# Designing a Minibinder Against Polyprotein 1

A protein surface that mixes hydrophobic and charged groups poses two chemical problems at once: a binder must cover the nonpolar side chains closely, and it must offer partners to the polar ones it shields from water. The site considered here, on Polyprotein 1 or possibly one domain of it, is such a surface, formed largely by helices and loops.

Target sequence: MNTIIYNDKTYKIPKPFNECYFGKEPTKEITLSNRFSGETATVPAFAVAIYDTIIGAEQTQNYDLMQKGLDWFSRNFTKQYMTLLD

Starting binder, 93 residues: NKKKKKKKKKLKDLRELFRDFLRALSKTDDEDERKELARDFVSDLIDVGGVSGDDEKRFNKMLEKALKSDDFPDFVADLTKIYIDIMKAVFKQ

This is the structural model for those sequences.
């Protein structure tokens, strides 16, 4: 999936994340919390999937994949990114 | 292995600096304060990471570019890239 429309904005999904399965409802809103601050952020399912891939990339020292994902996430969901990072 | 344990501690300390930076950044809308936070953050990353030479020069150049950004999302993304590049440099030590 190369593009997704969410809240009247078109999001371009970069490689390799365009090959990810985002579920039946890729724009379904999910509310996540930062367990240390108690702050919450609401993001669409496709962004959650990319964020989860970023976490996995960090755990396996795949810094190139991590960088691609974080560059996309930090530009597109900036406030949510700053809230969720723990 | 003492070297591996020291590297692991560096990577952990870098992540804590990054987390603390993003939290501080999220609590201010003042552009001058944001730039000062970024300068301190990159200085701390270079010091904690033990980065020198061409890598240190490259990271300071990336900082100068980020400080000229007119767009807050781009500013955050540029600082995130510096963090990841420093992690990569430390991982290779």
């Amino acid at each position: 999936m190369n593009t997704i429309i969410y809240n009247d904005k078109t999001y371009k999904i970069p490689k390799p994340f365009n090959e990810c399965y985002f579920g039946k409802e890729p724009t379904k809103e999910i509310t996540l919390s930062n367990r240390f601050s108690g702050e919450t952020a609401t993001v669409p399912a496709f962004a959650v999937a990319i964020y989860d891939t970023i976490i996995g990339a960090e755990q396996t020292q795949n810094y190139d994949l991590m960088q691609k994902g974080l560059d996309w996430f930090s530009r597109n969901f900036t406030k949510q990114y700053m809230t969720l990072l723990d | 292995n003492k070297k591996k344990k020291k590297k692991k501690k560096k990577l952990k300390d870098l992540r804590e600096l990054f987390r603390d930076f993003l939290r501080a950044l999220s609590k201010t809308d003042d552009e001058d304060e944001r730039k000062e936070l970024a300068r301190d953050f990159v200085s701390d990353l270079i010091d904690v990471g033990g980065v020198s030479g061409d890598d240190e020069k490259r990271f300071n150049k990336m900082l100068e570019k980020a400080l000229k950004s007119d767009d807050f999302p781009d500013f955050v993304a540029d600082l995130t890239k510096i963090y990841i590049d420093i992690m990569k440099a430390v991982f290779k030590q």

All structures and outcomes are computed rather than measured, with the effect of each mutation inferred from how a predicted interface is rated.

The starting binder meets the target chiefly through its first and fourth helices. Each round mutates the best design so far and is judged against it.

## The region around the target's Tyr63

Round 1 combines lysine 81 to histidine with phenylalanine 91 to isoleucine, and the pair is predicted to be tolerated, with no clear gain. His81 hydrogen-bonds to the target's Gln67, which the lysine only grazes, while Ile91 keeps the phenylalanine's contact with the target's Tyr63 but not with Gln61. These effects may cancel or may both be small. The starting design is retained.

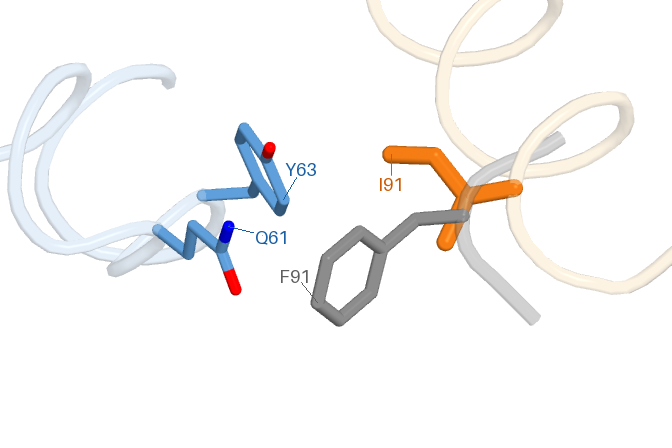
Phenylalanine 91 to isoleucine beside the target's Gln61 and Tyr63, with the old side chain in gray, the new one in orange and target residues in blue. Here and below, any dashes link polar atoms that lie close in one sampled model; some don't hold up in repeat predictions, and the text doesn't count them.

Round 2 changes leucine 11 to arginine, which is predicted to be highly advantageous. Leu11, in the first helix, scarcely reaches the target's Tyr63; arginine hydrogen-bonds to it and lies against Gln61. A long side chain with a polar tip appears to suit this edge, even though the binder's Phe91 withdraws from both residues and its Arg19 loses a hydrogen bond to the backbone of the target's Asp86. This becomes the best design so far.

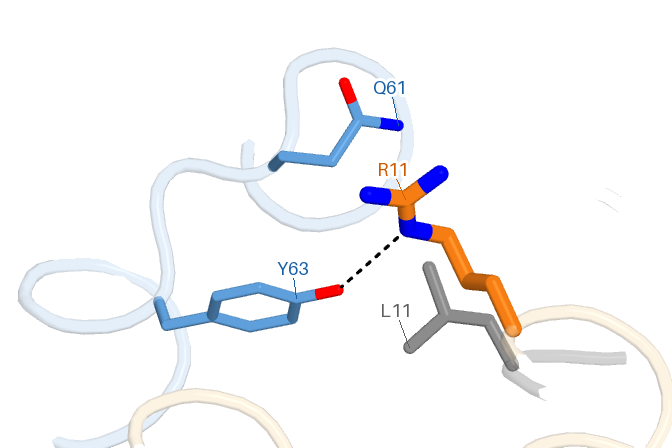
Leucine 11 to arginine, with the target's Gln61 and Tyr63.

In round 3, isoleucine 84 to leucine is predicted to be damaging. In the current design, Ile84 of the fourth helix rests against the target's Tyr63, Met66, Gln67 and Leu70. Leucine holds only Met66 and Gln67, and the binder's Asp85 loses its hydrogen bond to Gln67. Since the two side chains are isomers, shape is the likely cause, and isoleucine stays.

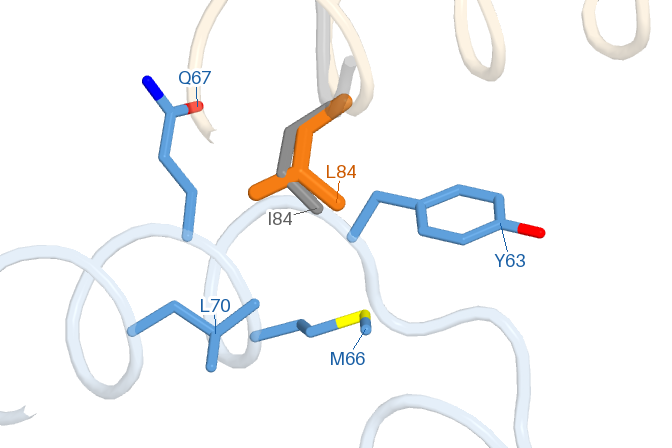
Isoleucine 84 to leucine among the target's Tyr63, Met66, Gln67 and Leu70.

## The middle of the first helix

Round 4 takes leucine 25 to tryptophan, and severe damage is predicted. Both side chains contact the target's Met82. With tryptophan, the binder's Leu22 also reaches Met82, but its Ser26 leaves that residue and its Arg15 leaves the target's Leu85. The bulky indole may shift how the helix sits, and it is not kept.

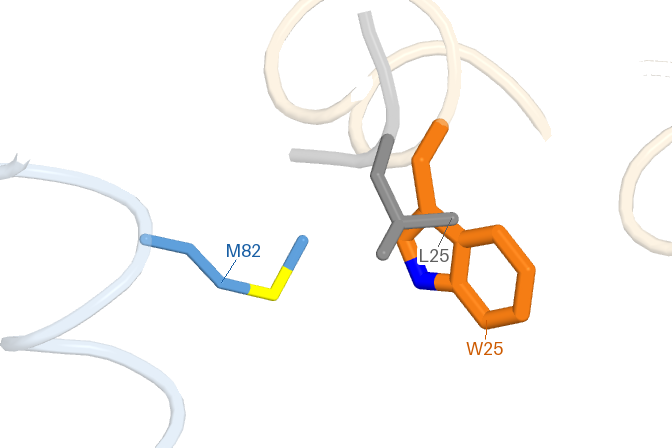
Leucine 25 to tryptophan next to the target's Met82.

Arginine 23 to proline, in round 5, is also predicted to be very damaging and is discarded. The arginine only brushes the target's Phe36 and proline makes no lasting contact, a difference too small to explain the result. More plausibly, proline disturbs the first helix because it lacks a backbone amide hydrogen.

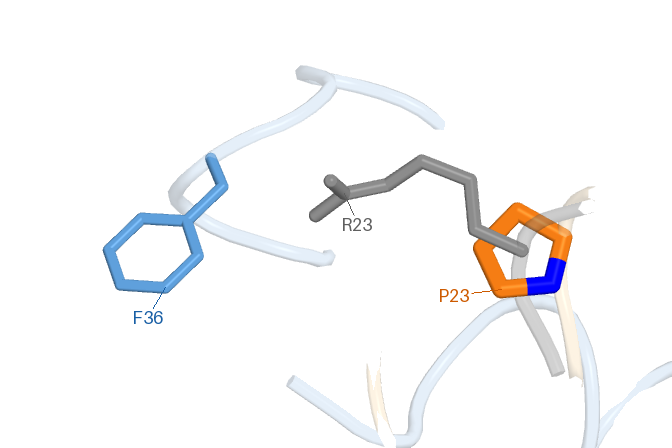
Arginine 23 to proline near the target's Phe36.

## Charged and aromatic positions on both helices

Round 6 mutates lysine 88 to leucine, a change predicted to be damaging. Near the end of the fourth helix, Lys88 lies against the target's Tyr63 and forms a salt bridge with Asp64. Leucine preserves the packing but cannot pair with the acid, which suggests that the charge matters. Lysine remains.

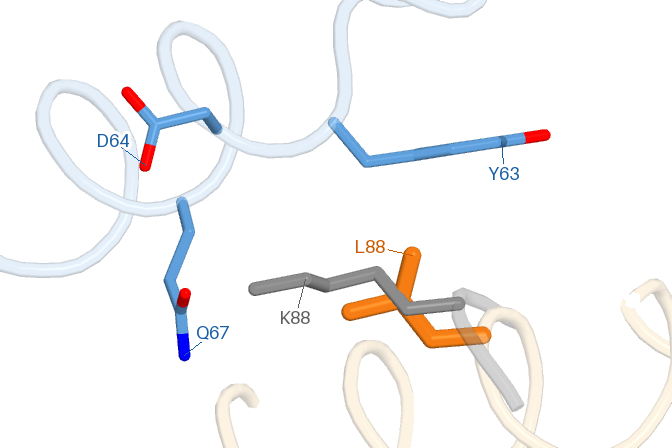
Lysine 88 to leucine, with the target's Tyr63, Asp64 and Gln67.

Round 7 pairs aspartate 74 to leucine with methionine 87 to phenylalanine; together they are predicted to be severely damaging. Leu74 gives up the aspartate's salt bridge to the target's Arg75, while Phe87 contacts the target's Tyr63 as methionine does. The binder's Arg11 and Arg15 also lose packing. Either the missing charge or the rigid ring could be responsible, and neither is adopted.

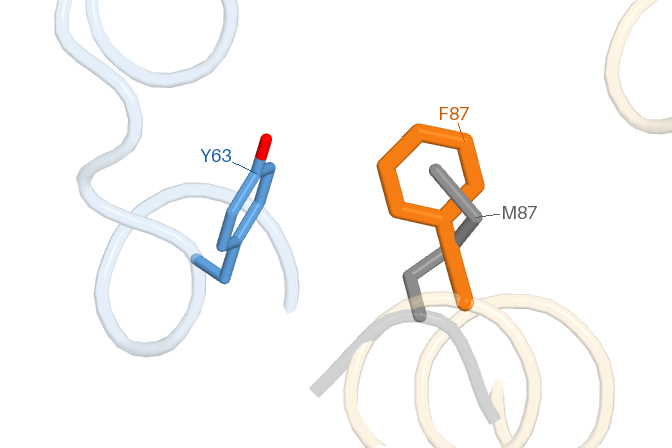
Methionine 87 to phenylalanine beside the target's Tyr63.

For round 8, phenylalanine 18 to tyrosine and arginine 19 to glutamate, the prediction is again heavy damage. Tyr18 stays on the target's Leu85 and adds a hydrogen bond to Tyr81. Glu19 touches the target's Leu85 and Asp86, placing an acid beside an acid where arginine offers the opposite charge. The binder's Arg15, Ser26 and Val76 all lose contacts. Repulsion or a poorly accommodated hydroxyl could explain this, and the pair is dropped.

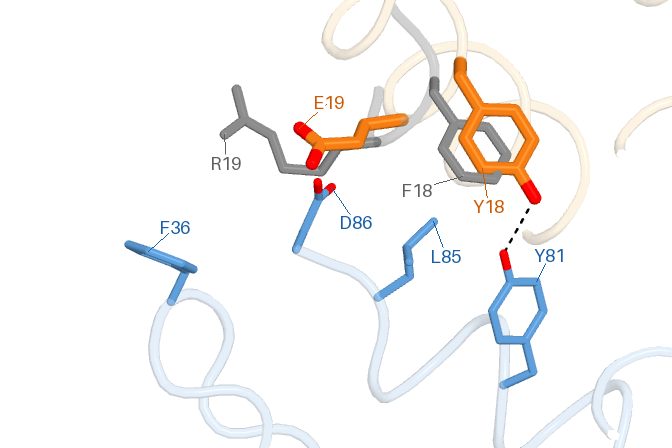
Phenylalanine 18 to tyrosine and arginine 19 to glutamate, with the target's Phe36, Tyr81, Leu85 and Asp86.

Round 9 shortens arginine 15 to serine, which is predicted to be highly damaging. Arg15 forms a salt bridge with the target's Glu58 and packs against both Glu58 and Leu85. Serine hardly reaches Glu58, and the binder's Asp85 again releases the target's Gln67. Length and charge probably both contribute, and arginine stays.

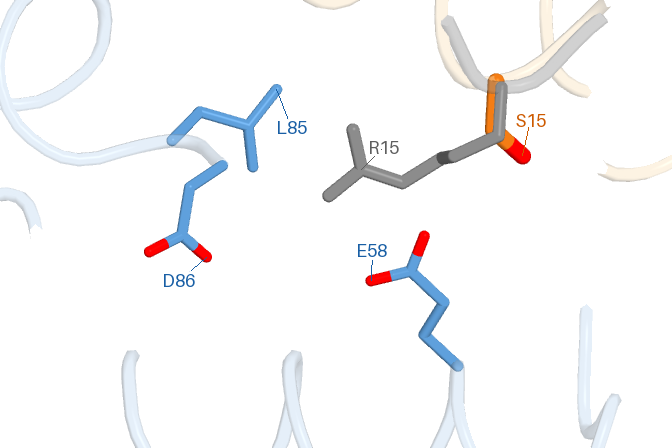
Arginine 15 to serine, with the target's Glu58, Leu85 and Asp86.

Lysine 88 to phenylalanine, in round 10, is predicted to be severely damaging and is set aside. The ring keeps neither the salt bridge to the target's Asp64 nor the packing on Tyr63, and the binder's Arg11 and Arg15 lose packing too. This wider disruption may be why it fares worse than leucine.

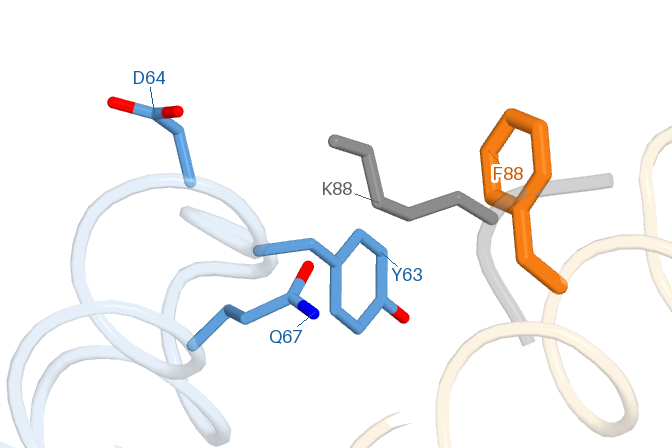
Lysine 88 to phenylalanine near the target's Tyr63, Asp64 and Gln67.

## The fourth helix and its neighbours

Round 11 changes valine 76 to asparagine, with a strongly damaging effect predicted. Val76 sits against the target's Thr78 and Tyr81, whereas asparagine retains only Tyr81. The binder's Leu25 also leaves the target's Met82, and its Arg15 leaves Leu85. A polar amide seems ill suited to this largely nonpolar patch, so valine is kept.

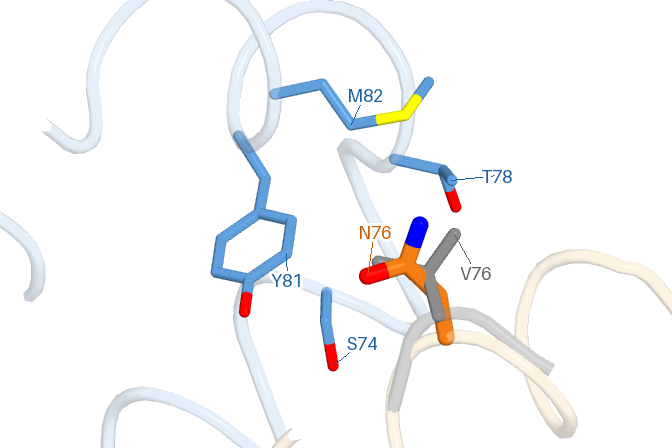
Valine 76 to asparagine, with the target's Ser74, Thr78, Tyr81 and Met82.

In round 12, phenylalanine 91 to alanine is predicted to be damaging. From the loop after the fourth helix, either side chain only skims the target's Tyr63, but with alanine the hydrogen bonds from the binder's Arg11 to Tyr63 and from its Asp85 to Gln67 disappear. A sizeable hydrophobic residue may support these neighbours, consistent with isoleucine being tolerated in round 1. Phenylalanine stays.

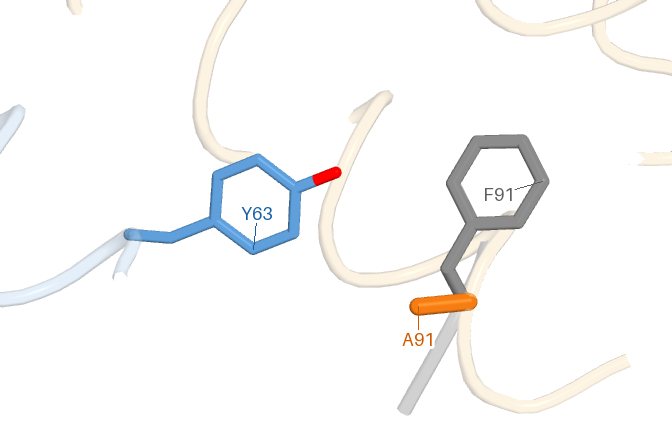
Phenylalanine 91 to alanine beside the target's Tyr63.

Round 13, lysine 88 to arginine, is predicted to be tolerated without benefit. Arginine maintains the packing on the target's Tyr63 and the salt bridge with Asp64, and it hydrogen-bonds to Gln67 while the binder's Asp85 ceases to. The result supports a preference for a long, positive side chain. Lysine is carried forward.

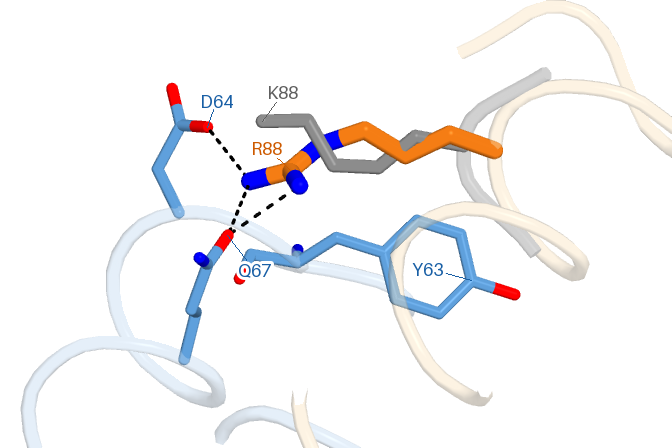
Lysine 88 to arginine, with the target's Tyr63, Asp64 and Gln67.

Asparagine 60 to leucine, in round 14, is likewise predicted to be neutral and is not adopted. This third-helix position makes no sustained target contact in either form. The binder's Asp85 loses its bond to the target's Gln67 here too, so that loss alone probably does not account for the damage in other rounds.

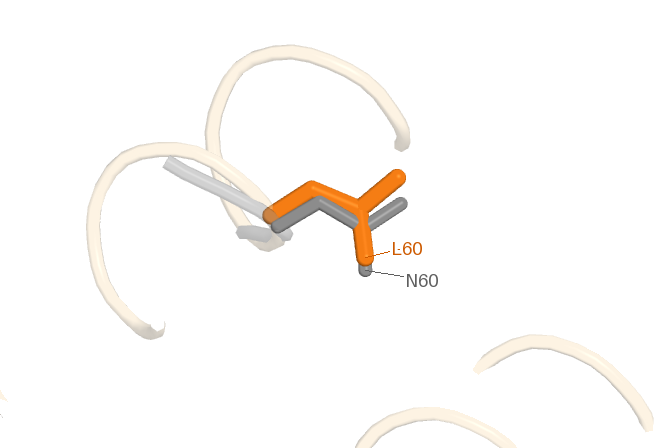
Asparagine 60 to leucine, with no target residue close enough to be drawn.

Round 15 joins tyrosine 83 to arginine with lysine 88 to glutamate, and the combination is predicted to be very damaging. Arg83 forms a salt bridge with the target's Glu58, which tyrosine scarcely contacts. Glu88 stays on the target's Tyr63 but loses the bridge to Asp64. The binder's Arg11 also leaves Gln61 and Tyr63, and its Arg15 no longer packs against Glu58. Charge reversal at 88 fits the earlier pattern, although competition for Glu58 could contribute. Both mutations are discarded.

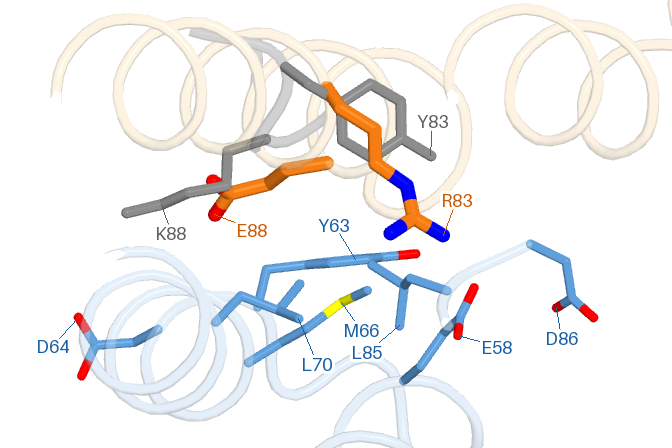
Lysine 88 to glutamate and tyrosine 83 to arginine, with target residues including Glu58, Tyr63 and Asp64.

In round 16, phenylalanine 72 to methionine is predicted to be tolerated, leaving the best design so far unchanged. Methionine keeps the ring's contact with the target's Met82 and gives up Thr78. Hydrophobic cover of Met82 may be sufficient here.

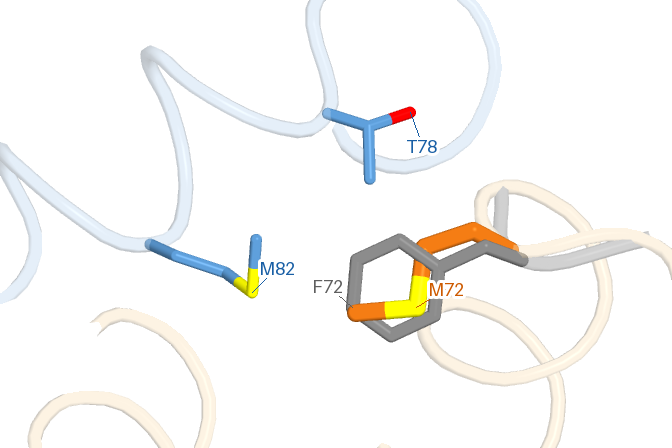
Phenylalanine 72 to methionine beside the target's Thr78 and Met82.

Round 17 introduces alanine 77 to proline, for which severe damage is predicted. Proline adds the target's Ser74 to alanine's contact with Arg75. However, the binder's Pro73 leaves the target's Arg75 and Thr78, and its Asp78 loses a salt bridge to Arg75. Distortion of the fourth helix is the likely cause, and alanine stays.

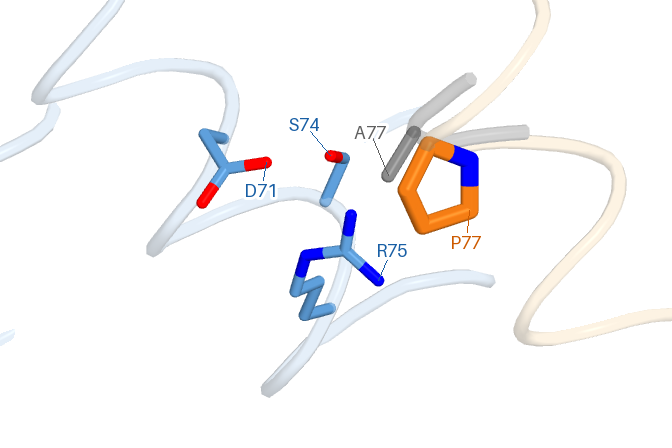
Alanine 77 to proline, with the target's Asp71, Ser74 and Arg75.

Round 18 combines lysine 65 to alanine with isoleucine 84 to methionine, and the pair is predicted to be advantageous. Position 65, in the third helix, has no lasting target contact before or after. Met84 retains isoleucine's contacts with the target's Tyr63, Met66, Gln67 and Leu70. The binder's Leu22 gains the target's Met82 and its Lys88 hydrogen-bonds to Gln67, while Arg11 leaves Gln61. Flexible methionine may fit where leucine does not, but an indirect effect of Ala65 cannot be excluded. Both mutations enter the best design so far.

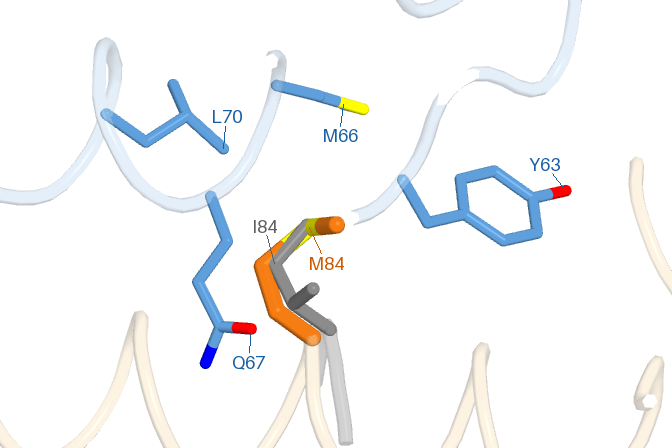
Isoleucine 84 to methionine among the target's Tyr63, Met66, Gln67 and Leu70.

In round 19, serine 26 to lysine with tyrosine 83 to tryptophan is predicted to be highly damaging. Lys26, in the first helix, keeps serine's contact with the target's Met82 and adds a salt bridge to Glu39. Trp83 reaches the target's Met66, where tyrosine has no stable contact, but the binder's Leu22 leaves Met82. The mostly added contacts do not explain the outcome, though crowding is possible. Neither mutation is kept.

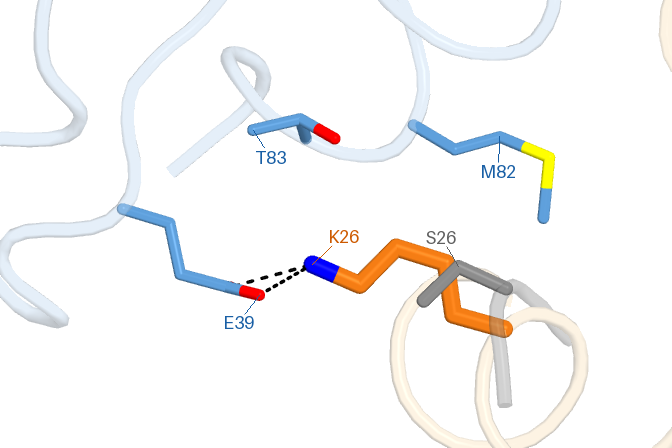
Serine 26 to lysine, with the target's Glu39, Met82 and Thr83.

## The interface as a whole

The best design overall comes from round 18 and carries leucine 11 to arginine, lysine 65 to alanine and isoleucine 84 to methionine. It is predicted to be far better than the start, with a confidently modelled interface.

Final binder: NKKKKKKKKKRKDLRELFRDFLRALSKTDDEDERKELARDFVSDLIDVGGVSGDDEKRFNKMLEAALKSDDFPDFVADLTKIYMDIMKAVFKQ

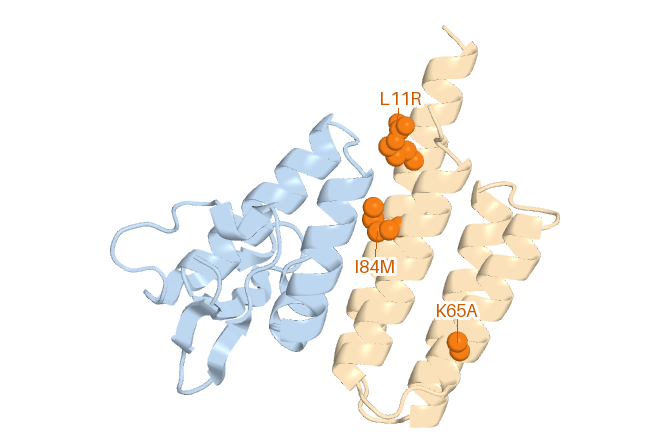
The final complex, with the target in pale blue, the binder in pale orange and side chains that differ from the start as orange spheres.

The predictions favor a closely fitted hydrophobic centre. The binder's Phe18, Leu22, Leu25, Phe72 and Val76 cover the target's Leu70, Thr78, Tyr81, Met82 and Leu85, and its Thr80 hydrogen-bonds to Tyr81. Position 72 also accepts methionine. Position 84 suits methionine or isoleucine better than leucine, with Met87 alongside on the target's Tyr63 and a sizeable hydrophobic residue at 91.

Around this centre, they favor long, positive side chains on the binder: Arg11 for the target's Tyr63, Arg15 for Glu58, and lysine or arginine at 88 for Asp64. The binder's Arg19 lies against the target's Asp86, and its Asp74 and Asp78 pair with Arg75, although none of these is tested alone.

The predictions argue against proline at binder positions 23 and 77, tryptophan at 25, a polar amide at 76, and loss of the positive charge at 15 or 88. They also caution against judging a mutation by the contact it adds, since new hydrogen bonds and salt bridges repeatedly accompany worse designs in which existing packing is lost.